The target was 5-formyltetrahydrofolate cyclo-ligase from Aliidiomarina, an enzyme of folate metabolism. The site joined an arginine-rich helix near its N-terminus to several loops and strands, including a glycine-rich loop flanked by tyrosines.

Target sequence: MTRVQLRTQLRQARQALSAEEQKSAAQRVCNHLLNLPQVQSASTLATYIASPSELSLTPFIQALWSQGKRVVVPVVDPQQAGLMWFMPYQPSTPLQTTSLGIHEPLLDTDKAVPLAAIDVMCTPLVGFDQHGQRMGMGGGYYDRLLAPWFAGEHSHLLPIGVAHDCQYVDTLPSEAWDIPLPLVITPSKLWQFS

The starting design was an 86-residue minibinder: MKLKKKDKEELMRNLARLFFIFDSAEEFVDFYAVYEDESKKEVLEKFEEFLEEVKKFAVNDEYREQIEFFLKEGKEYKEKLEEEEQ

The two are predicted to dock like this:
Amino acid sequence: MTRVQLRTQLRQARQALSAEEQKSAAQRVCNHLLNLPQVQSASTLATYIASPSELSLTPFIQALWSQGKRVVVPVVDPQQAGLMWFMPYQPSTPLQTTSLGIHEPLLDTDKAVPLAAIDVMCTPLVGFDQHGQRMGMGGGYYDRLLAPWFAGEHSHLLPIGVAHDCQYVDTLPSEAWDIPLPLVITPSKLWQFS
Amino acid sequence: MKLKKKDKEELMRNLARLFFIFDSAEEFVDFYAVYEDESKKEVLEKFEEFLEEVKKFAVNDEYREQIEFFLKEGKEYKEKLEEEEQ
């Protein structure tokens, strides 16, 4: 099975989840995240506004707001390929809707929060395996963002993969490997990798 | 698609989101054929039209190269689909 075929299969499995399954998954992942000491101590957390095919972090974002934490979400740069910015996201933040049906804040690079200021990052992914290997989002955006962290910079940052249980595979083929993460959270399990 | 200034910004945001979500033309076409309940050939044609339109005002060489890569992959995938019909 090629990388493309596997990515398509995993995205389709995620799409096949019912609205009730997606709602339950969002709450269970929220509960797992809130119980992490690193989340409890964090001041600034990067999340994302889920597309219809992604695990929703809405319950988690709402909990973070109620705790007075700063939430940021990614906005891709329309001018520089591979670049994204983390924009503050509050209940009052106006969102624009792209023609792909994605909701995001207006990009204002003067207000963007640098990677150095982020304590925890919820990183969406397409697939992960029993060895901690993962297949990330397309275009290498998170891999480019996390490359300094993977090289040892920003040691305070904890990137956490978030995914539905159906995004697990026993073993990812080597051509599908992207930057590994130390932790992946699914509704059923907290996956820790050495 | 119309090419007003606001339409160009929307196209560029959509291009950036496309590259953020998908690694390849084949992945995009396969996903949206199911999502939109359309044939892969119909989705591929729309995909090619979109990329050709955005290419006209690509803002840097990196975006232009990525657009051309996806167009090439789309052409190869179109040929593959035509072979499978036979």

All structures and binding outcomes here were predicted from modeled complexes, not measured. Each candidate was made from the best design so far, the current lead, and compared with it.

Predicted binding verdict, D to S at position 23 in the binder: much worsened. The aspartate, in a loop, had formed salt bridges with target R3 and R7 and a hydrogen bond to the backbone of G139. With serine there was no reliable pose, suggesting that these arginines needed a negative partner.

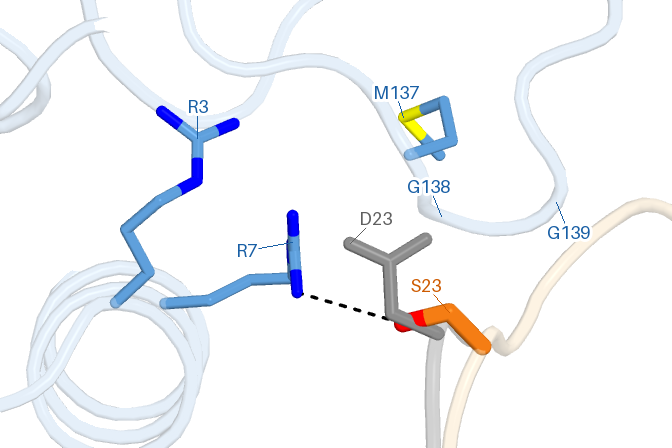
D to S at position 23 near target R3, R7 and G139, with the old side chain gray, the new one orange and target residues blue. The close-ups each come from a single predicted structure, whose polar contacts are dashed; only those that persist from model to model count as bonds in the text.

Within the binder, changing R to K at position 17, F to G at 22 and E to V at 27 sharply decreased predicted affinity. R17 had paired with target E104, F22 had rested against target R11, and E27 had bridged to target R7 and R11. No dependable pose remained. Losing a ring and an acid beside the arginines was plausibly costly, but no single substitution could be blamed.

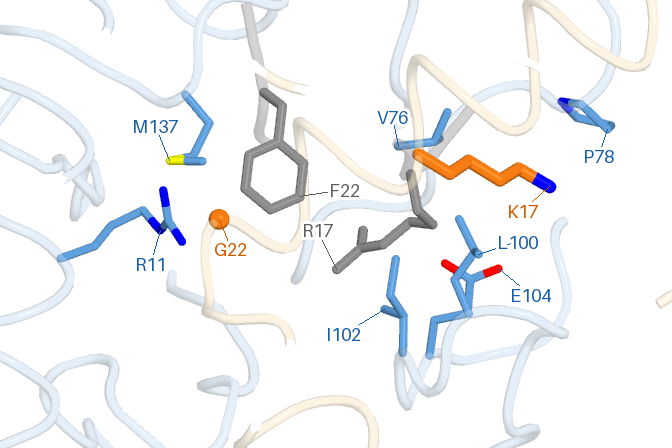
R to K at position 17 and F to G at 22, with target R11, V76, I102 and E104.

The F to Y change at position 19 was predicted to hurt binding badly. This first-helix residue had made a backbone-to-backbone hydrogen bond with target G139. Tyrosine added only a hydroxyl, yet the complex could no longer be modeled with confidence, and the earlier contact did not explain why.

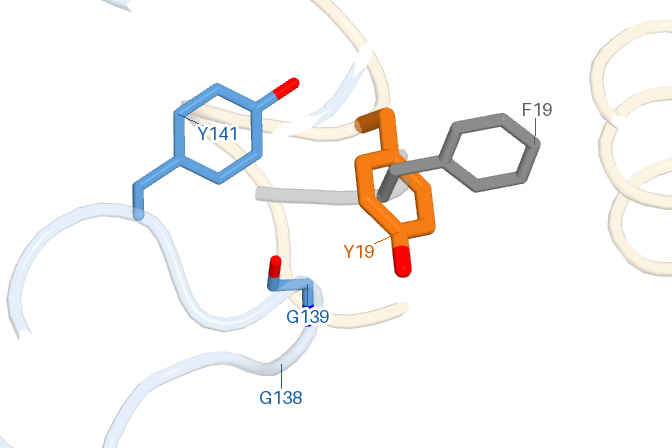
F to Y at position 19 beside target G138, G139 and Y141.

For E to K at position 10, L to M at 18 and Y to A at 35, the predicted verdict was much worse binding. Binder E10 had no consistent contact, L18 grazed target L100, and Y35 brushed target Q15 and P52. Such light contacts did not account for the loss of a credible pose. The starting design remained the current lead.

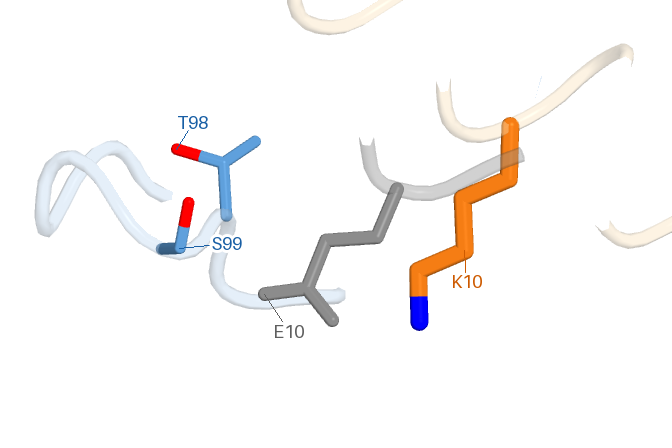
E to K at position 10 near target T98 and S99, with the variant laid onto the earlier pose.

Changing I to E at position 21, at the end of the binder's first helix, increased predicted affinity. Isoleucine had bonded through its backbone to target R11 and G138. Glutamate kept the R11 bond and added one to target S51, although it lay near the like-charged E54. Binder F20 also gained packing against target M137, and binder F28 against target L100. A polar side chain seemed to suit this pocket, and the candidate became the current lead.

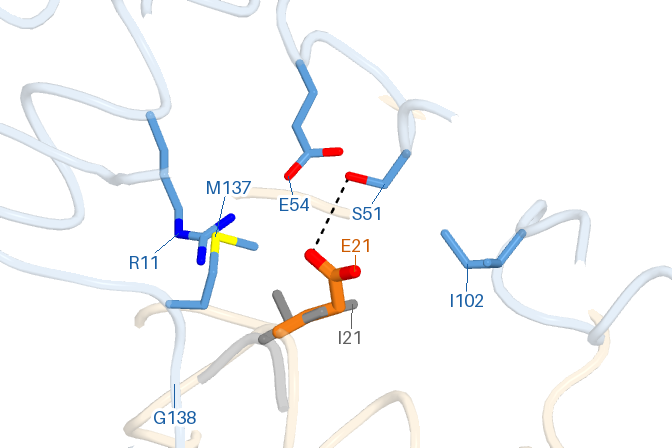
I to E at position 21 among target R11, S51, E54 and G138.

Together, K to P at position 2, Y to Q at 35 and Y to R at 63 hurt predicted binding. Position 2 lost its backbone bond to target S99, and position 35 its packing on target P52. Arginine at 63 still bonded to the backbone of target P78 but gave up contacts with D77 and A81. Any of these losses could have contributed, and the set was dropped.

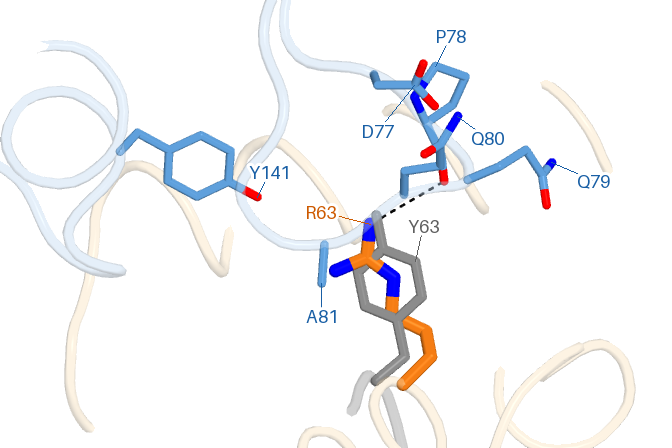
Y to R at position 63 beside target D77 through A81.

The predicted verdict on E to Q at position 10 was weaker binding. Glutamate had only skimmed target S99, and glutamine made no lasting contact. Hydrogen bonds from binder E21 to target S51 and binder D23 to target G139 also vanished, so the effect may have been indirect. Glutamate stayed.

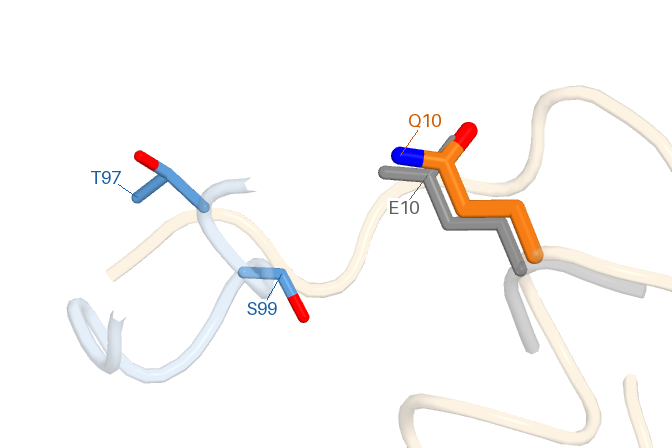
E to Q at position 10 near target T97 and S99.

Substituting D to E at position 23 increased the binder's predicted affinity. Both salt bridges, to target R3 and R7, survived, while the bond to G139 disappeared, as did a bridge from binder E62 to target R144. The contacts showed no obvious gain, though the longer acid may have reached the arginines more comfortably. This became the current lead.

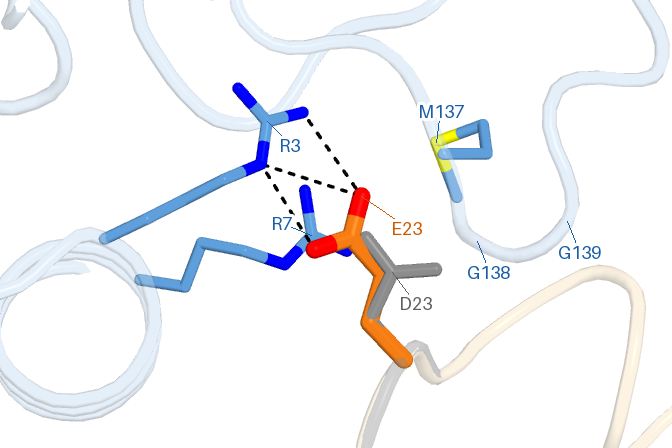
D to E at position 23 with target R3, R7 and G139.

The F to H change at position 20 was predicted to hurt binding severely. Phenylalanine had nestled among target V76, M137, Y141 and Y142. Histidine lost Y142, its backbone bond moved from target G138 to G139, and neighboring binder residues lost polar contacts. The smaller, more polar ring probably suited this hydrophobic pocket poorly, and it was not kept.

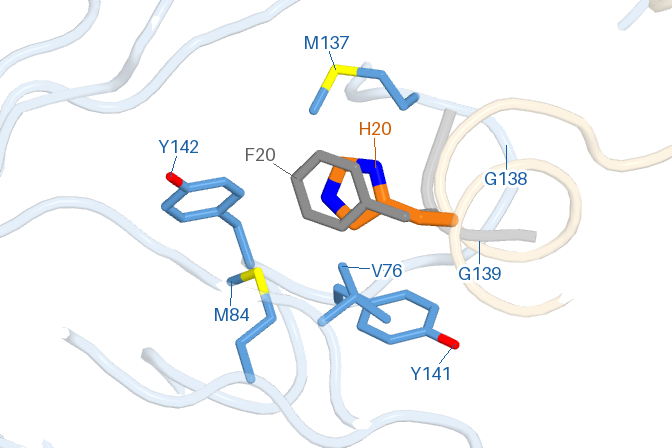
F to H at position 20 among target V76, M137, Y141 and Y142.

With F to L at position 19, E to K at 21 and Y to P at 63, the predicted verdict was far worse binding. Leucine lost the backbone bond to target G139, and proline lost hold of the target loop from D77 to A81. Lysine formed a salt bridge with target E54, but the pose shifted and binder R13 left target Q96. An attractive new charge pair did not rescue this combination.

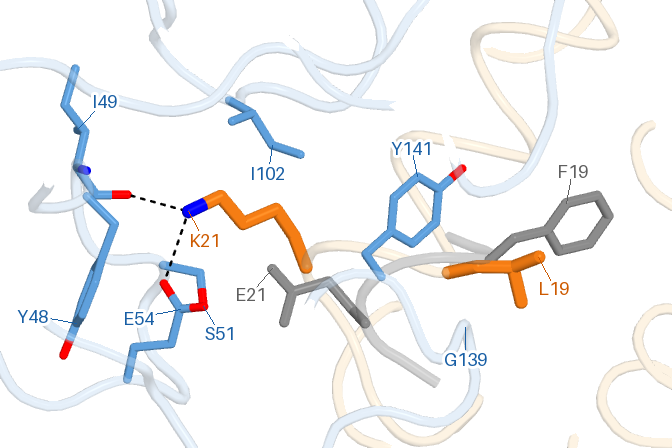
E to K at position 21 and F to L at 19, with target S51, E54, G139 and Y141.

Within the binder, R to F at position 17, F to H at 19 and Y to F at 63 together increased predicted affinity. F17 gave up the salt bridge to target E104 and packed against S51, L100 and I102. H19 kept the backbone bond to target G139, touched A81 and hydrogen-bonded to Y141. F63 shed tyrosine's hydrogen bonds but lay along target P78 through A81. The credit could not be divided, and all three entered the current lead.

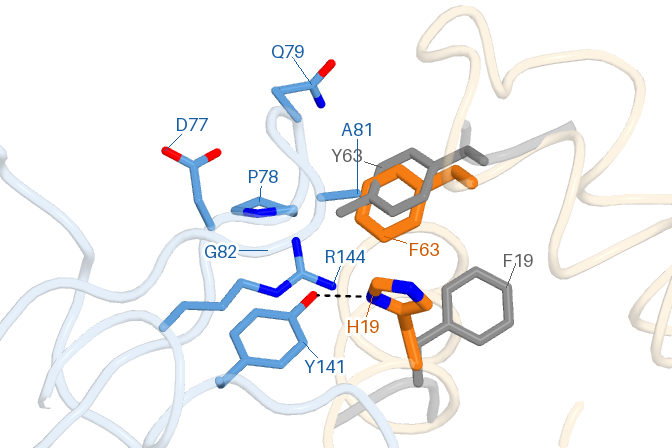
Y to F at position 63 and F to H at 19, with target P78, Q79, A81 and Y141.

The M to L change at position 12 greatly hurt predicted binding. Methionine had reached from the first helix to target P78, whereas leucine made no stable contact, and binder H19 lost its bond to target Y141. The shorter, branched side chain apparently could not span the gap, so methionine stayed.

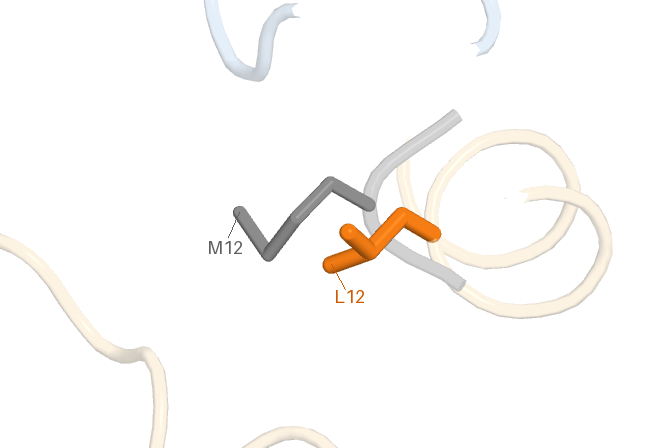
M to L at position 12, with the old binder laid onto the new pose and no target residue close enough to draw.

Predicted verdict, V to E at position 34 in the binder's second helix: worsened. Valine had packed against target Q15, while glutamate merely grazed Q12. Binder F31 also lost its backbone bond to Q15, and binder F28 its contact with target L100. A charged side chain may have unsettled this helix's fit.

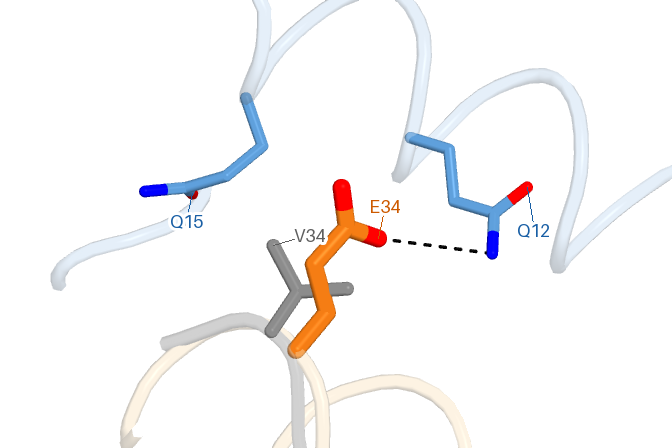
V to E at position 34 near target Q12 and Q15.

Changing F to H at position 17 left predicted affinity about the same. Histidine kept target I102, exchanged S51 and L100 for V76 and E104, and hydrogen-bonded to E104. Meanwhile binder E10 and N14 lost bonds to the target's T98 and S99 segment. Gains and losses seemed to balance, and the current lead kept phenylalanine.

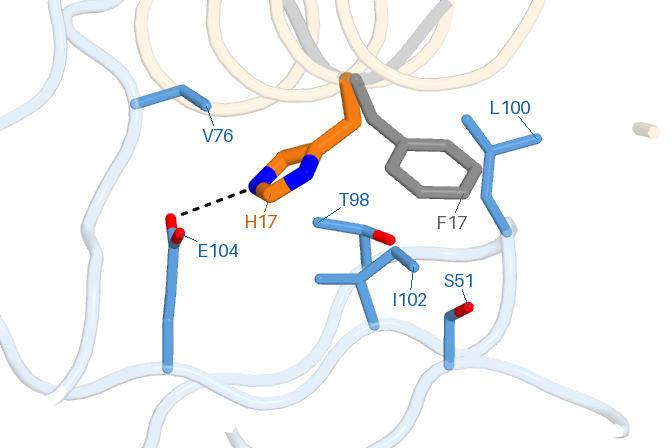
F to H at position 17 among target S51, V76, L100, I102 and E104.

The E to R change at position 62, in the binder's fourth helix, was roughly neutral for predicted binding. Both residues packed against target A81, but a salt bridge with target R144 became a like-charge encounter. That bridge evidently contributed little, and the current lead was unchanged.

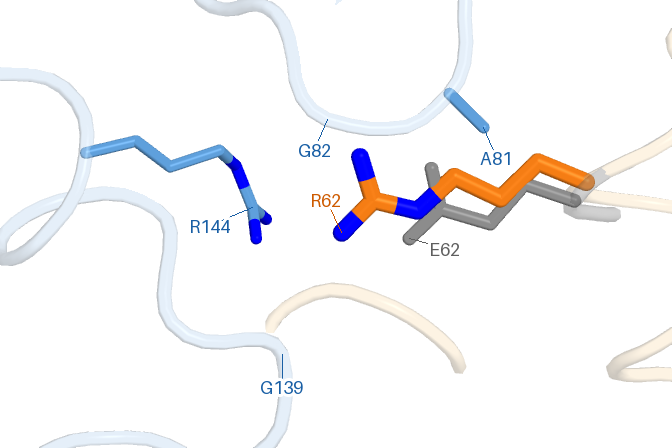
E to R at position 62 beside target A81 and R144.

For R to L at position 13, the predicted verdict was much worse binding. Arginine had hydrogen-bonded to target Q96 and packed against Q96 and T98. Leucine kept T98 and touched P78 but lost Q96, suggesting that length and a polar tip mattered here.

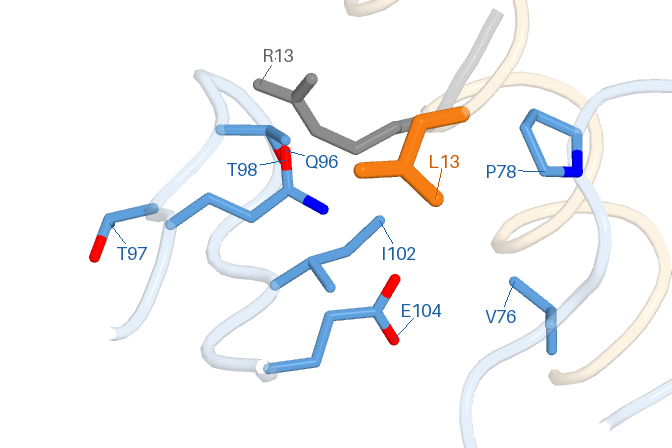
R to L at position 13 near target P78, Q96 and T98.

The best design overall, predicted to bind far better than the start, carried I to E at position 21, D to E at 23, R to F at 17, F to H at 19 and Y to F at 63.

Final sequence: MKLKKKDKEELMRNLAFLHFEFESAEEFVDFYAVYEDESKKEVLEKFEEFLEEVKKFAVNDEFREQIEFFLKEGKEYKEKLEEEEQ

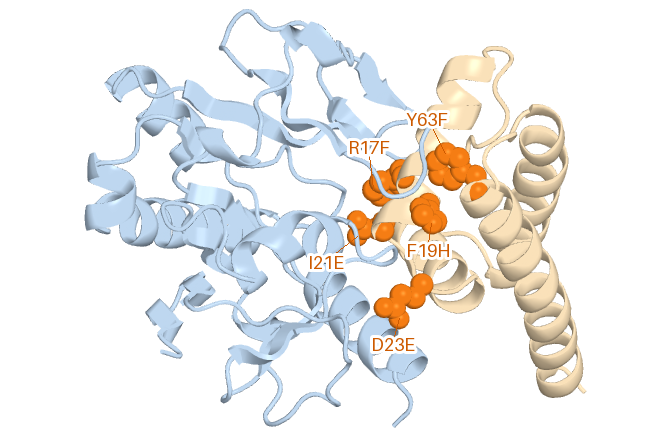
The final complex, with the target pale blue, the binder pale orange and side chains that differ from the start as orange spheres.

The predictions favored a binder that met the target's R3, R7 and R11 with acids, as glutamates at binder positions 21, 23 and 27 did, although 27 was never changed alone. They favored phenylalanine at 20 in the pocket of target V76, M137, Y141 and Y142, with backbone bonds from binder positions 19 to 21 to target G138 and G139. Long side chains were preferred at 12 and 13, methionine reaching target P78 and arginine reaching target Q96, along with glutamate at 10 and valine at 34. Either ring tried at 17 served, and either charge at 62. Histidine at 19 and phenylalanine at 63 were supported only as part of a group. The models argued against removing the charge at 10 or 23, tyrosine at 19, histidine at 20, leucine at 12 or 13, and an acid at 34.